Scientist: The target is the bacterial toxin HigB-2: MVIIETPIFTRRIQAVLADDEYRLLQDQLVQQPDAGKIIPGSGGLRKLRWSADGRGKRGGIRVIYYWFVSPEVILMLFAYPKNERDDLTTDQLKQLKKIVEGEFR

The starting design is a 79-residue minibinder: SKKEKKEEGLKKLAEFVKKLYKEMGKEPHYYYPKSPLTEKEKEIQKKFKKPFRKLLKKYGFSDKAINLYVASVFKEPNQ

The predicted pose of the binder on its target:
């Protein structure tokens, strides 16, 4: 399994998780790439609800990613704390969908 | 077709990244912590960066997409 991060994902995940916590998240996704639920109408983007052990209710985050089943690539698109927003906007989802479709212009 | 070319390109990207990480002594889904790269790891990444760009250009990725993949795979410190 290969993990690819967008630059915005990298900045967001560094703001919300320590490196060792992010490593646990990555291990869990590699073990179960379909753990996130498919966002309806997104073309296969997945939303994972996740928190590191030892973090309270404030430690929960949401991870937006795409799983290419072949050749087994996970594209990490976005991350945010659960207290920041419940859902992404339609425009945000459209932008993330364009990245997956290779229309990164 | 463009779709088929990009699908083959993604396959080649995955193969390349697996080879790079194995050469650095890391797992194929390797996590780059914030800690500095060793001098050996820097040398290996330096050797692989230009061939990686050339590969993705060959398979029709845009310059923006190539820069995204390079930034992810090589995890250069943000300036």

Where do they meet?

Colleague: The binder's first helix lies against target Val2, Phe68 and Pro71. A binder loop reaches target Ile3, Gln14, Asp19 and Val30, while the third helix meets target Glu5, Thr6, Ile99, Phe104 and Arg105. All structures and binding outcomes here are computed, not measured.

Scientist: With the start as our working design, what affinity change is expected for the V17W, K64W variant?

Colleague: A predicted decrease. Binder Val17 in the first helix rests on target Val2, and Lys64 in the third on target Phe104 and Arg105. Tryptophan may be too bulky at either site, but the variant has no reliable pose to show which.

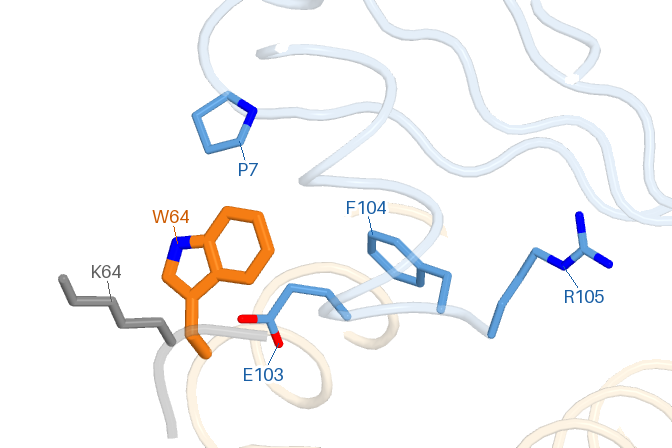
K64W near target Pro7, Glu103, Phe104 and Arg105, with the old side chain gray, the new one orange and target residues blue. These views use one predicted model apiece and draw its polar contacts as dashes; only those that persist from model to model count as bonds in the text.

Scientist: Does L13K outperform the working design?

Colleague: No, it is predicted to bind far worse. Binder Leu13, in the first helix, only grazes target Ile4, and the lysine variant cannot be placed confidently. So light a contact hardly explains the loss, though burying a charge could be costly.

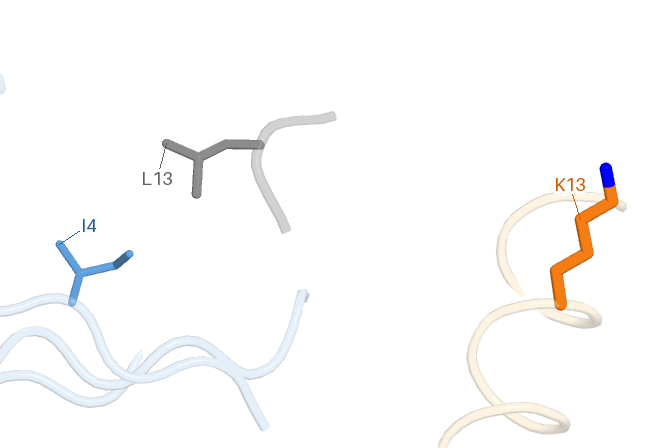
L13K beside target Ile4, with the variant laid onto the earlier pose.

Scientist: Do S62L and K64L improve recognition of the target?

Colleague: No, predicted recognition worsens. Binder Ser62, in a loop, hydrogen-bonds to the backbone of target Phe104, which binder Lys64 also touches. A leucine side chain cannot make that bond, but the new pose is uncertain and neither edit is isolated.

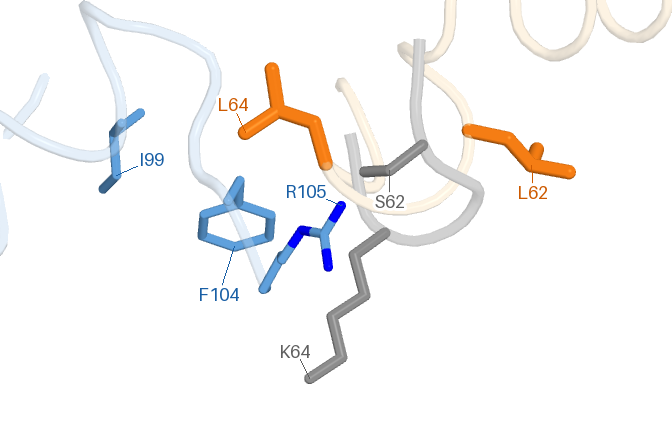
K64L and S62L laid onto the earlier pose, near target Ile99, Phe104 and Arg105.

Scientist: What affinity change is expected from K75G?

Colleague: None to speak of in the prediction. Glycine removes this binder loop position's salt bridge with target Glu5. Binder Lys11 also leaves target Pro71, and binder Lys34 loses its backbone hydrogen bond to target Asp19. The salt bridge seems dispensable here.

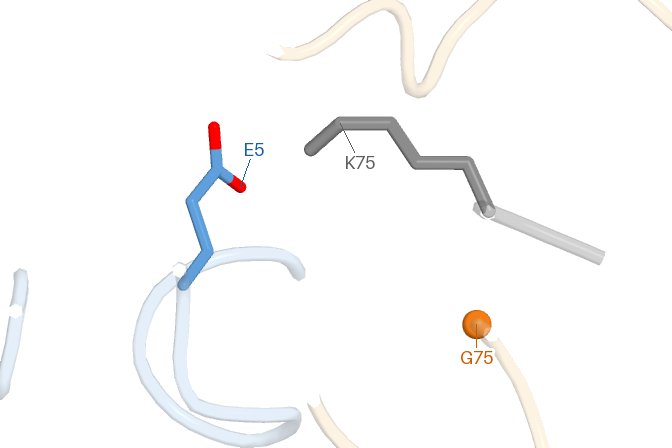
K75G beside target Glu5.

Scientist: Does Y31L bind better than the working design?

Colleague: No, they are predicted to perform alike. Binder Tyr31, in a loop, skims target Gln26, whereas leucine settles against target Ile3, Ile4 and Glu5. Binder Lys6 gains target Arg105 while binder Lys64 loses target Phe104, so the changes may offset each other.

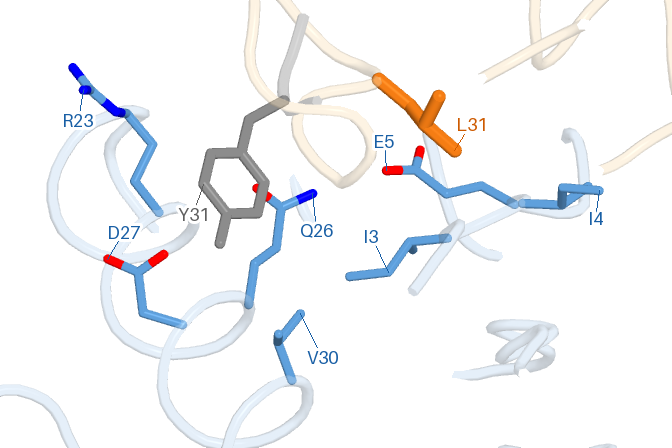
Y31L with target Ile3, Ile4, Glu5 and Gln26.

Scientist: Do A14I, S35H and S62V confer better recognition?

Colleague: No, modelled recognition is far worse, with no dependable pose. Binder Ala14 in the first helix touches target Pro71, while binder Ser35, in a loop, has no steady partner. Valine cannot keep binder Ser62's hydrogen bond to target Phe104, one possible cause among three edits.

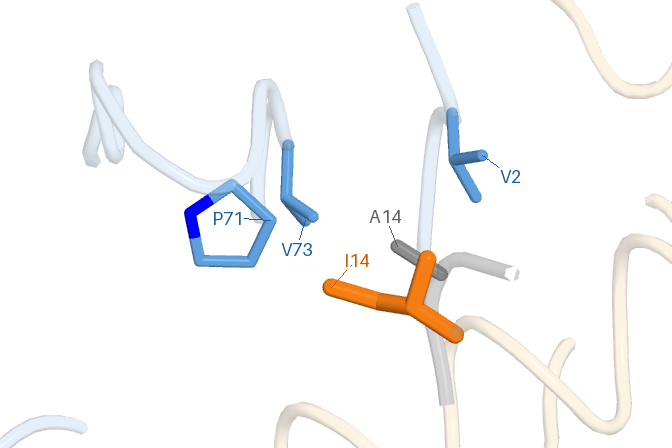
A14I near target Val2, Pro71 and Val73.

Scientist: How is affinity expected to change with K6Y, L10Y and K11W?

Colleague: Hardly at all, by prediction. Along the binder's first helix, position 6 remains peripheral, Tyr10 keeps leucine's contacts with target Phe68 and Pro71, and Trp11 touches target Ser70 as well as Pro71. This patch apparently accepts aromatic rings without rewarding them.

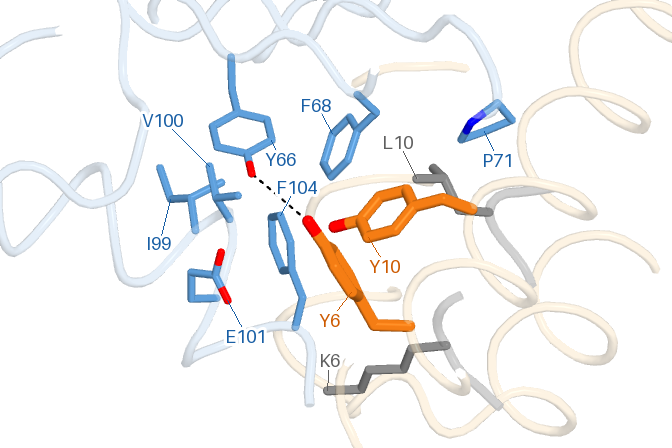
L10Y and K6Y with target Phe68, Pro71, Val100 and Glu101.

Scientist: Does A14W outperform the working design?

Colleague: No, it is predicted to underperform. Binder position 14 trades target Pro71 for Met1 and Val2, and the pose shifts. Despite new contacts at target Glu103 and Arg105, binder Lys18, His29 and Lys34 lose target Val2, Ile3 and Gln14, respectively. The large ring probably pushes the binder aside.

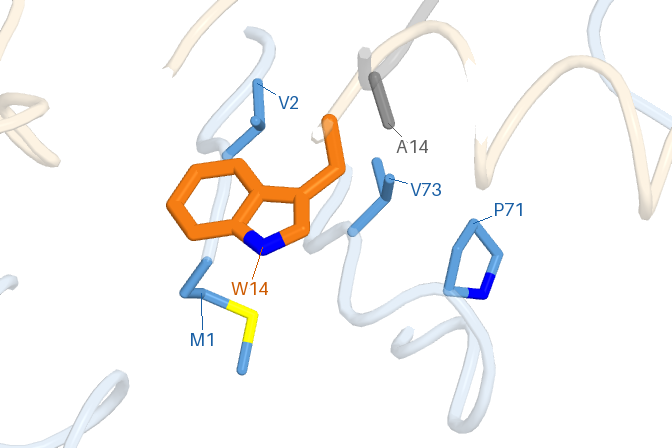
A14W among target Met1, Val2, Pro71 and Val73.

Scientist: Do H29M and S72D improve recognition?

Colleague: No, predicted recognition falls sharply, and the pose is unresolved. Binder His29, in a loop, lies on target Ile3 and Val30. Binder Ser72, in the third helix, hydrogen-bonds to target Glu5's backbone. Aspartate might repel that glutamate, though methionine could share the blame.

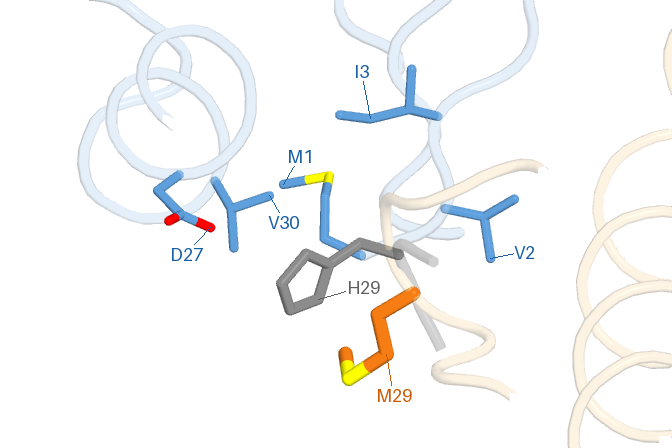
H29M near target Ile3, Asp27 and Val30.

Scientist: What is the expected affinity change for L68Q with S72N?

Colleague: Essentially none is predicted. Binder Leu68, in the third helix, contacts target Thr6, Ile99 and Phe104, while glutamine merely brushes target Pro7. In a shifted pose, binder Asn72 keeps the backbone bond to target Glu5, touches Pro7 and hydrogen-bonds to Thr10, perhaps compensating for the lost nonpolar packing.

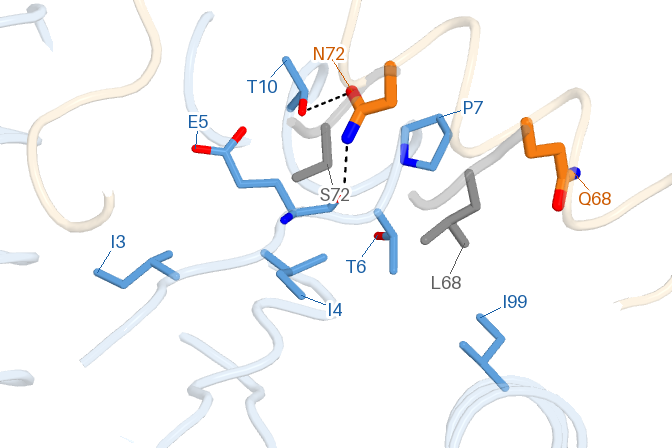
S72N and L68Q with target Glu5, Thr6, Pro7, Thr10 and Ile99.

Scientist: Does A14Q beat the working design?

Colleague: No, their computed binding is similar. Binder Gln14 leaves target Pro71 for Val2 and hydrogen-bonds to target Glu72's backbone. The shifted binder gains contacts at target Gln26 and Glu103 but loses others at Gln14 and Asp19, apparently an even trade.

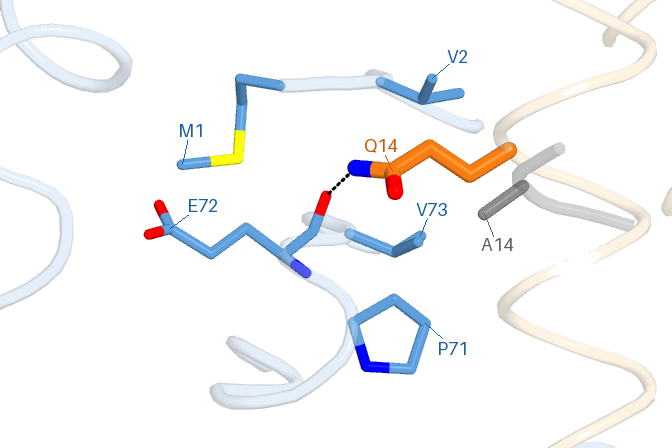
A14Q beside target Val2, Pro71 and Glu72.

Scientist: Does S72R confer improved recognition?

Colleague: No, predicted recognition worsens, leaving no trustworthy pose. Serine and asparagine at binder position 72 both reach target Glu5's backbone, and arginine may be too long for that space.

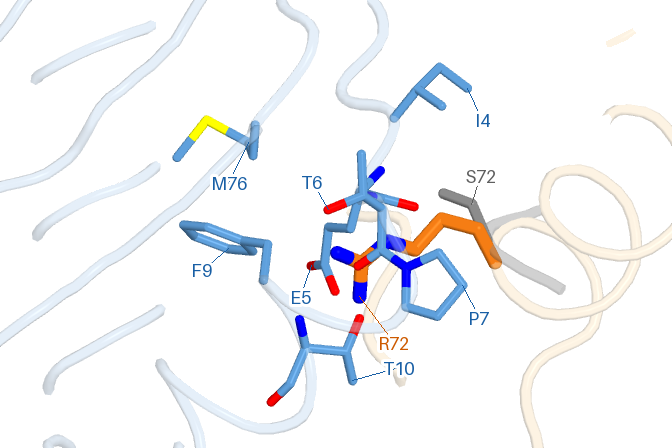
S72R laid onto the earlier pose, near target Ile4, Glu5, Pro7 and Thr10.

Scientist: What should L10E, A65L and L68K do to affinity?

Colleague: A large decrease is predicted. Charges replace binder Leu10, against target Phe68 and Pro71, and binder Leu68, against target Ile99 and Phe104. Those nonpolar surfaces probably disfavor charge. Enlarging binder Ala65, which grazes target Phe104, may also matter, but the pose is too uncertain to tell.

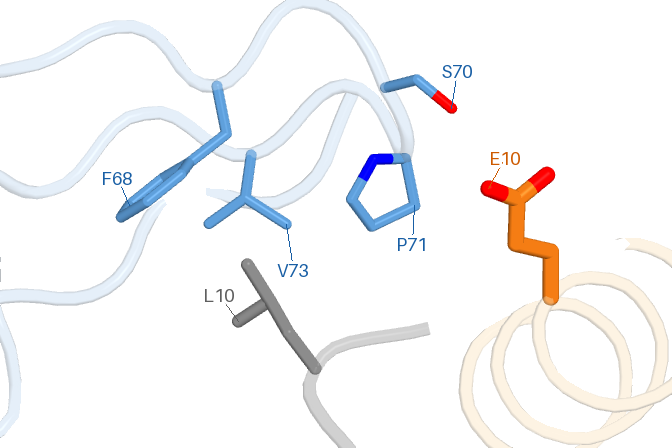
L10E laid onto the earlier pose, near target Phe68, Ser70, Pro71 and Val73.

Scientist: Does the A14I, P33K, L68M variant outperform the working design?

Colleague: No, they are modelled as binding alike, so the start remains the working design. Binder Ile14 adds target Val2 and Val73 to Pro71, and binder Lys33 stays marginal in its loop. Binder Met68 keeps target Thr6 but swaps Ile99 and Phe104 for Glu103, possibly cancelling any gain.

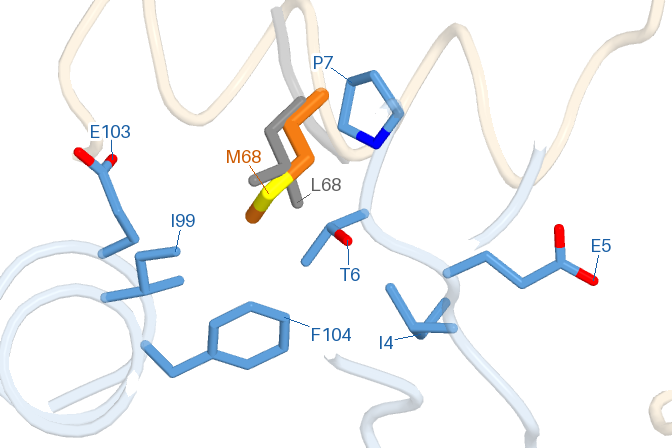
L68M with target Thr6, Ile99, Glu103 and Phe104.

Scientist: Do Y31P and L68F improve recognition?

Colleague: Yes, predicted recognition improves, and both edits enter the working design. Binder Pro31 meets target Glu5, while binder Phe68 keeps target Thr6 and Ile99 and exchanges Phe104 for Leu75. Binder Val17 gains target Ile4, and binder Tyr21 bonds to target Ile3's backbone, although binder Ser72 loses its hydrogen bond. Better nonpolar packing may be responsible, but neither edit earns sole credit.

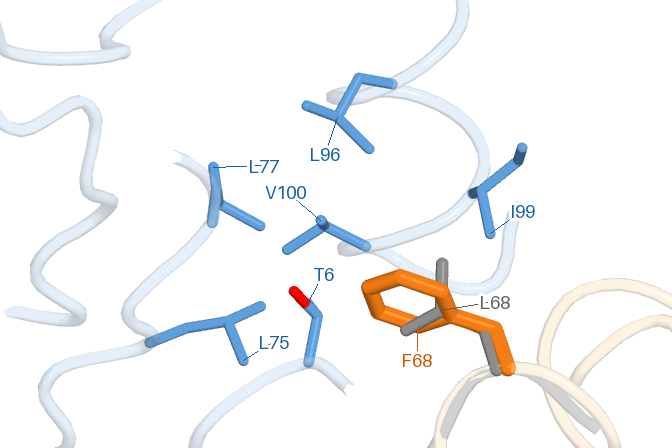
L68F near target Thr6, Leu75 and Ile99, with the old binder laid onto the new pose.

Scientist: What affinity change is expected from A14V, F68L and Y69L?

Colleague: A predicted increase, making this the working design. Binder Val14 spans target Val2 and Pro71. The restored binder Leu68 meets target Thr6, Pro7 and Phe104, and neighboring Leu69 sits against target Ile4 and Phe104, where tyrosine only skims target Phe68 and Leu75. The pose shifts, recovering binder Ser72's bond but losing the contacts just gained by binder Val17, Tyr21 and Pro31. These aliphatic side chains may fit better as a set.

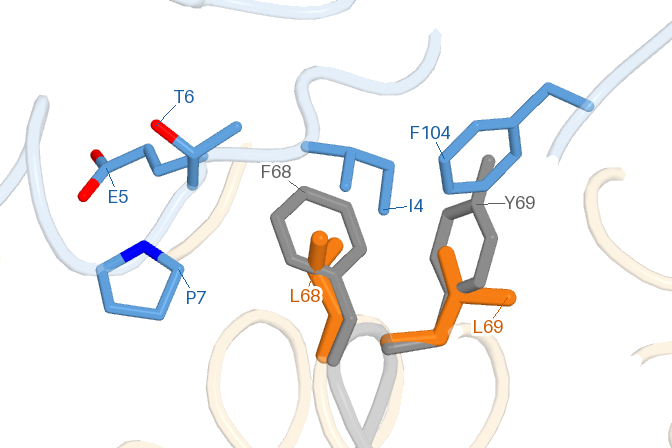
F68L and Y69L near target Ile4, Thr6, Pro7 and Phe104, with the old binder laid onto the new pose.

Scientist: Does L20F outperform that working design?

Colleague: Yes, it is predicted to bind better and is carried forward. Neither leucine nor phenylalanine at this position in the binder's first helix touches the target consistently, so the contacts do not explain the gain.

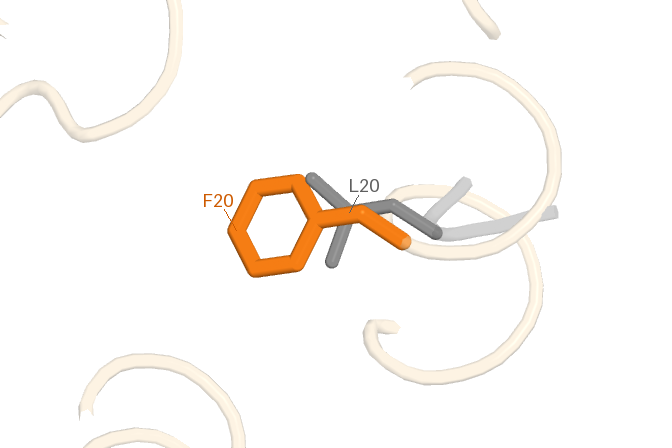
L20F, with no target residue close enough to draw.

Scientist: Do E27Q, H29I and S72Y confer better recognition?

Colleague: No, predicted recognition is far worse. Binder loop position 27 loses its faint contact with target Arg23. Binder Ile29 keeps target Ile3 but loses histidine's contact with Val30 and hydrogen bonds to Gln26 and Asp27. Binder Tyr72 bonds to the backbone of target Ile3 instead of Glu5, while binder Leu68 loses target Phe104 and binder Lys75 its salt bridge. Lost polar contacts and added bulk may both contribute.

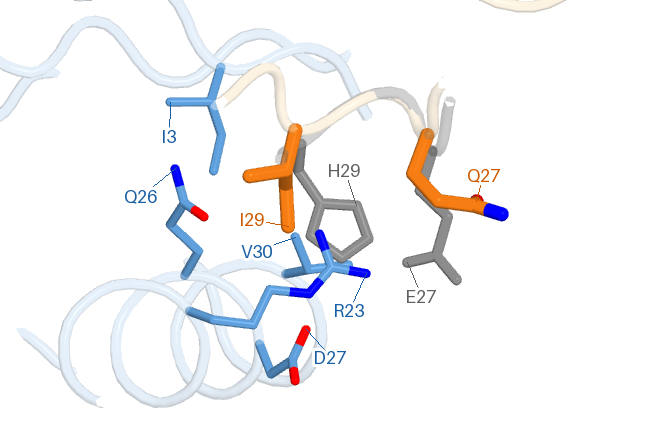
H29I and E27Q with target Ile3, Arg23, Gln26, Asp27 and Val30.

Scientist: Which design is best overall?

Colleague: The one carrying A14V, L20F, Y31P and Y69L, with a confidently modelled interface and far better predicted binding than the start: SKKEKKEEGLKKLVEFVKKFYKEMGKEPHYPYPKSPLTEKEKEIQKKFKKPFRKLLKKYGFSDKAINLLVASVFKEPNQ

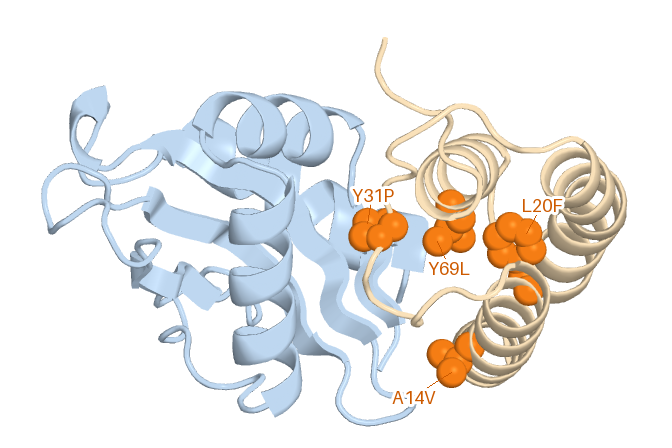
The whole final complex, with the target pale blue, the binder pale orange and side chains that differ from the start as orange spheres.

Scientist: What does this target want from a binder?

Colleague: The predictions favor moderately sized nonpolar side chains on two patches. Binder Leu10, Val14 and Val17 cover target Phe68, Pro71 and Val2, while binder Leu68 and Leu69 cover target Ile4, Thr6, Pro7 and Phe104. Around these they favor compact hydrogen-bonding residues: binder His29 at target Gln26 and Asp27, binder Ser62 at target Glu103, and binder Ser72 at target Glu5's backbone. Binder Phe20 helps for unclear reasons, and Pro31 is supported only in combination.

They disfavor lysine at binder position 13, tryptophan at 14 and arginine at 72. Combined edits also caution, less directly, against replacing binder His29 or Ser62, or putting charges at positions 10 and 68. Extra contacts alone do not ensure better predicted binding, since a gain at one position often comes with a loss elsewhere.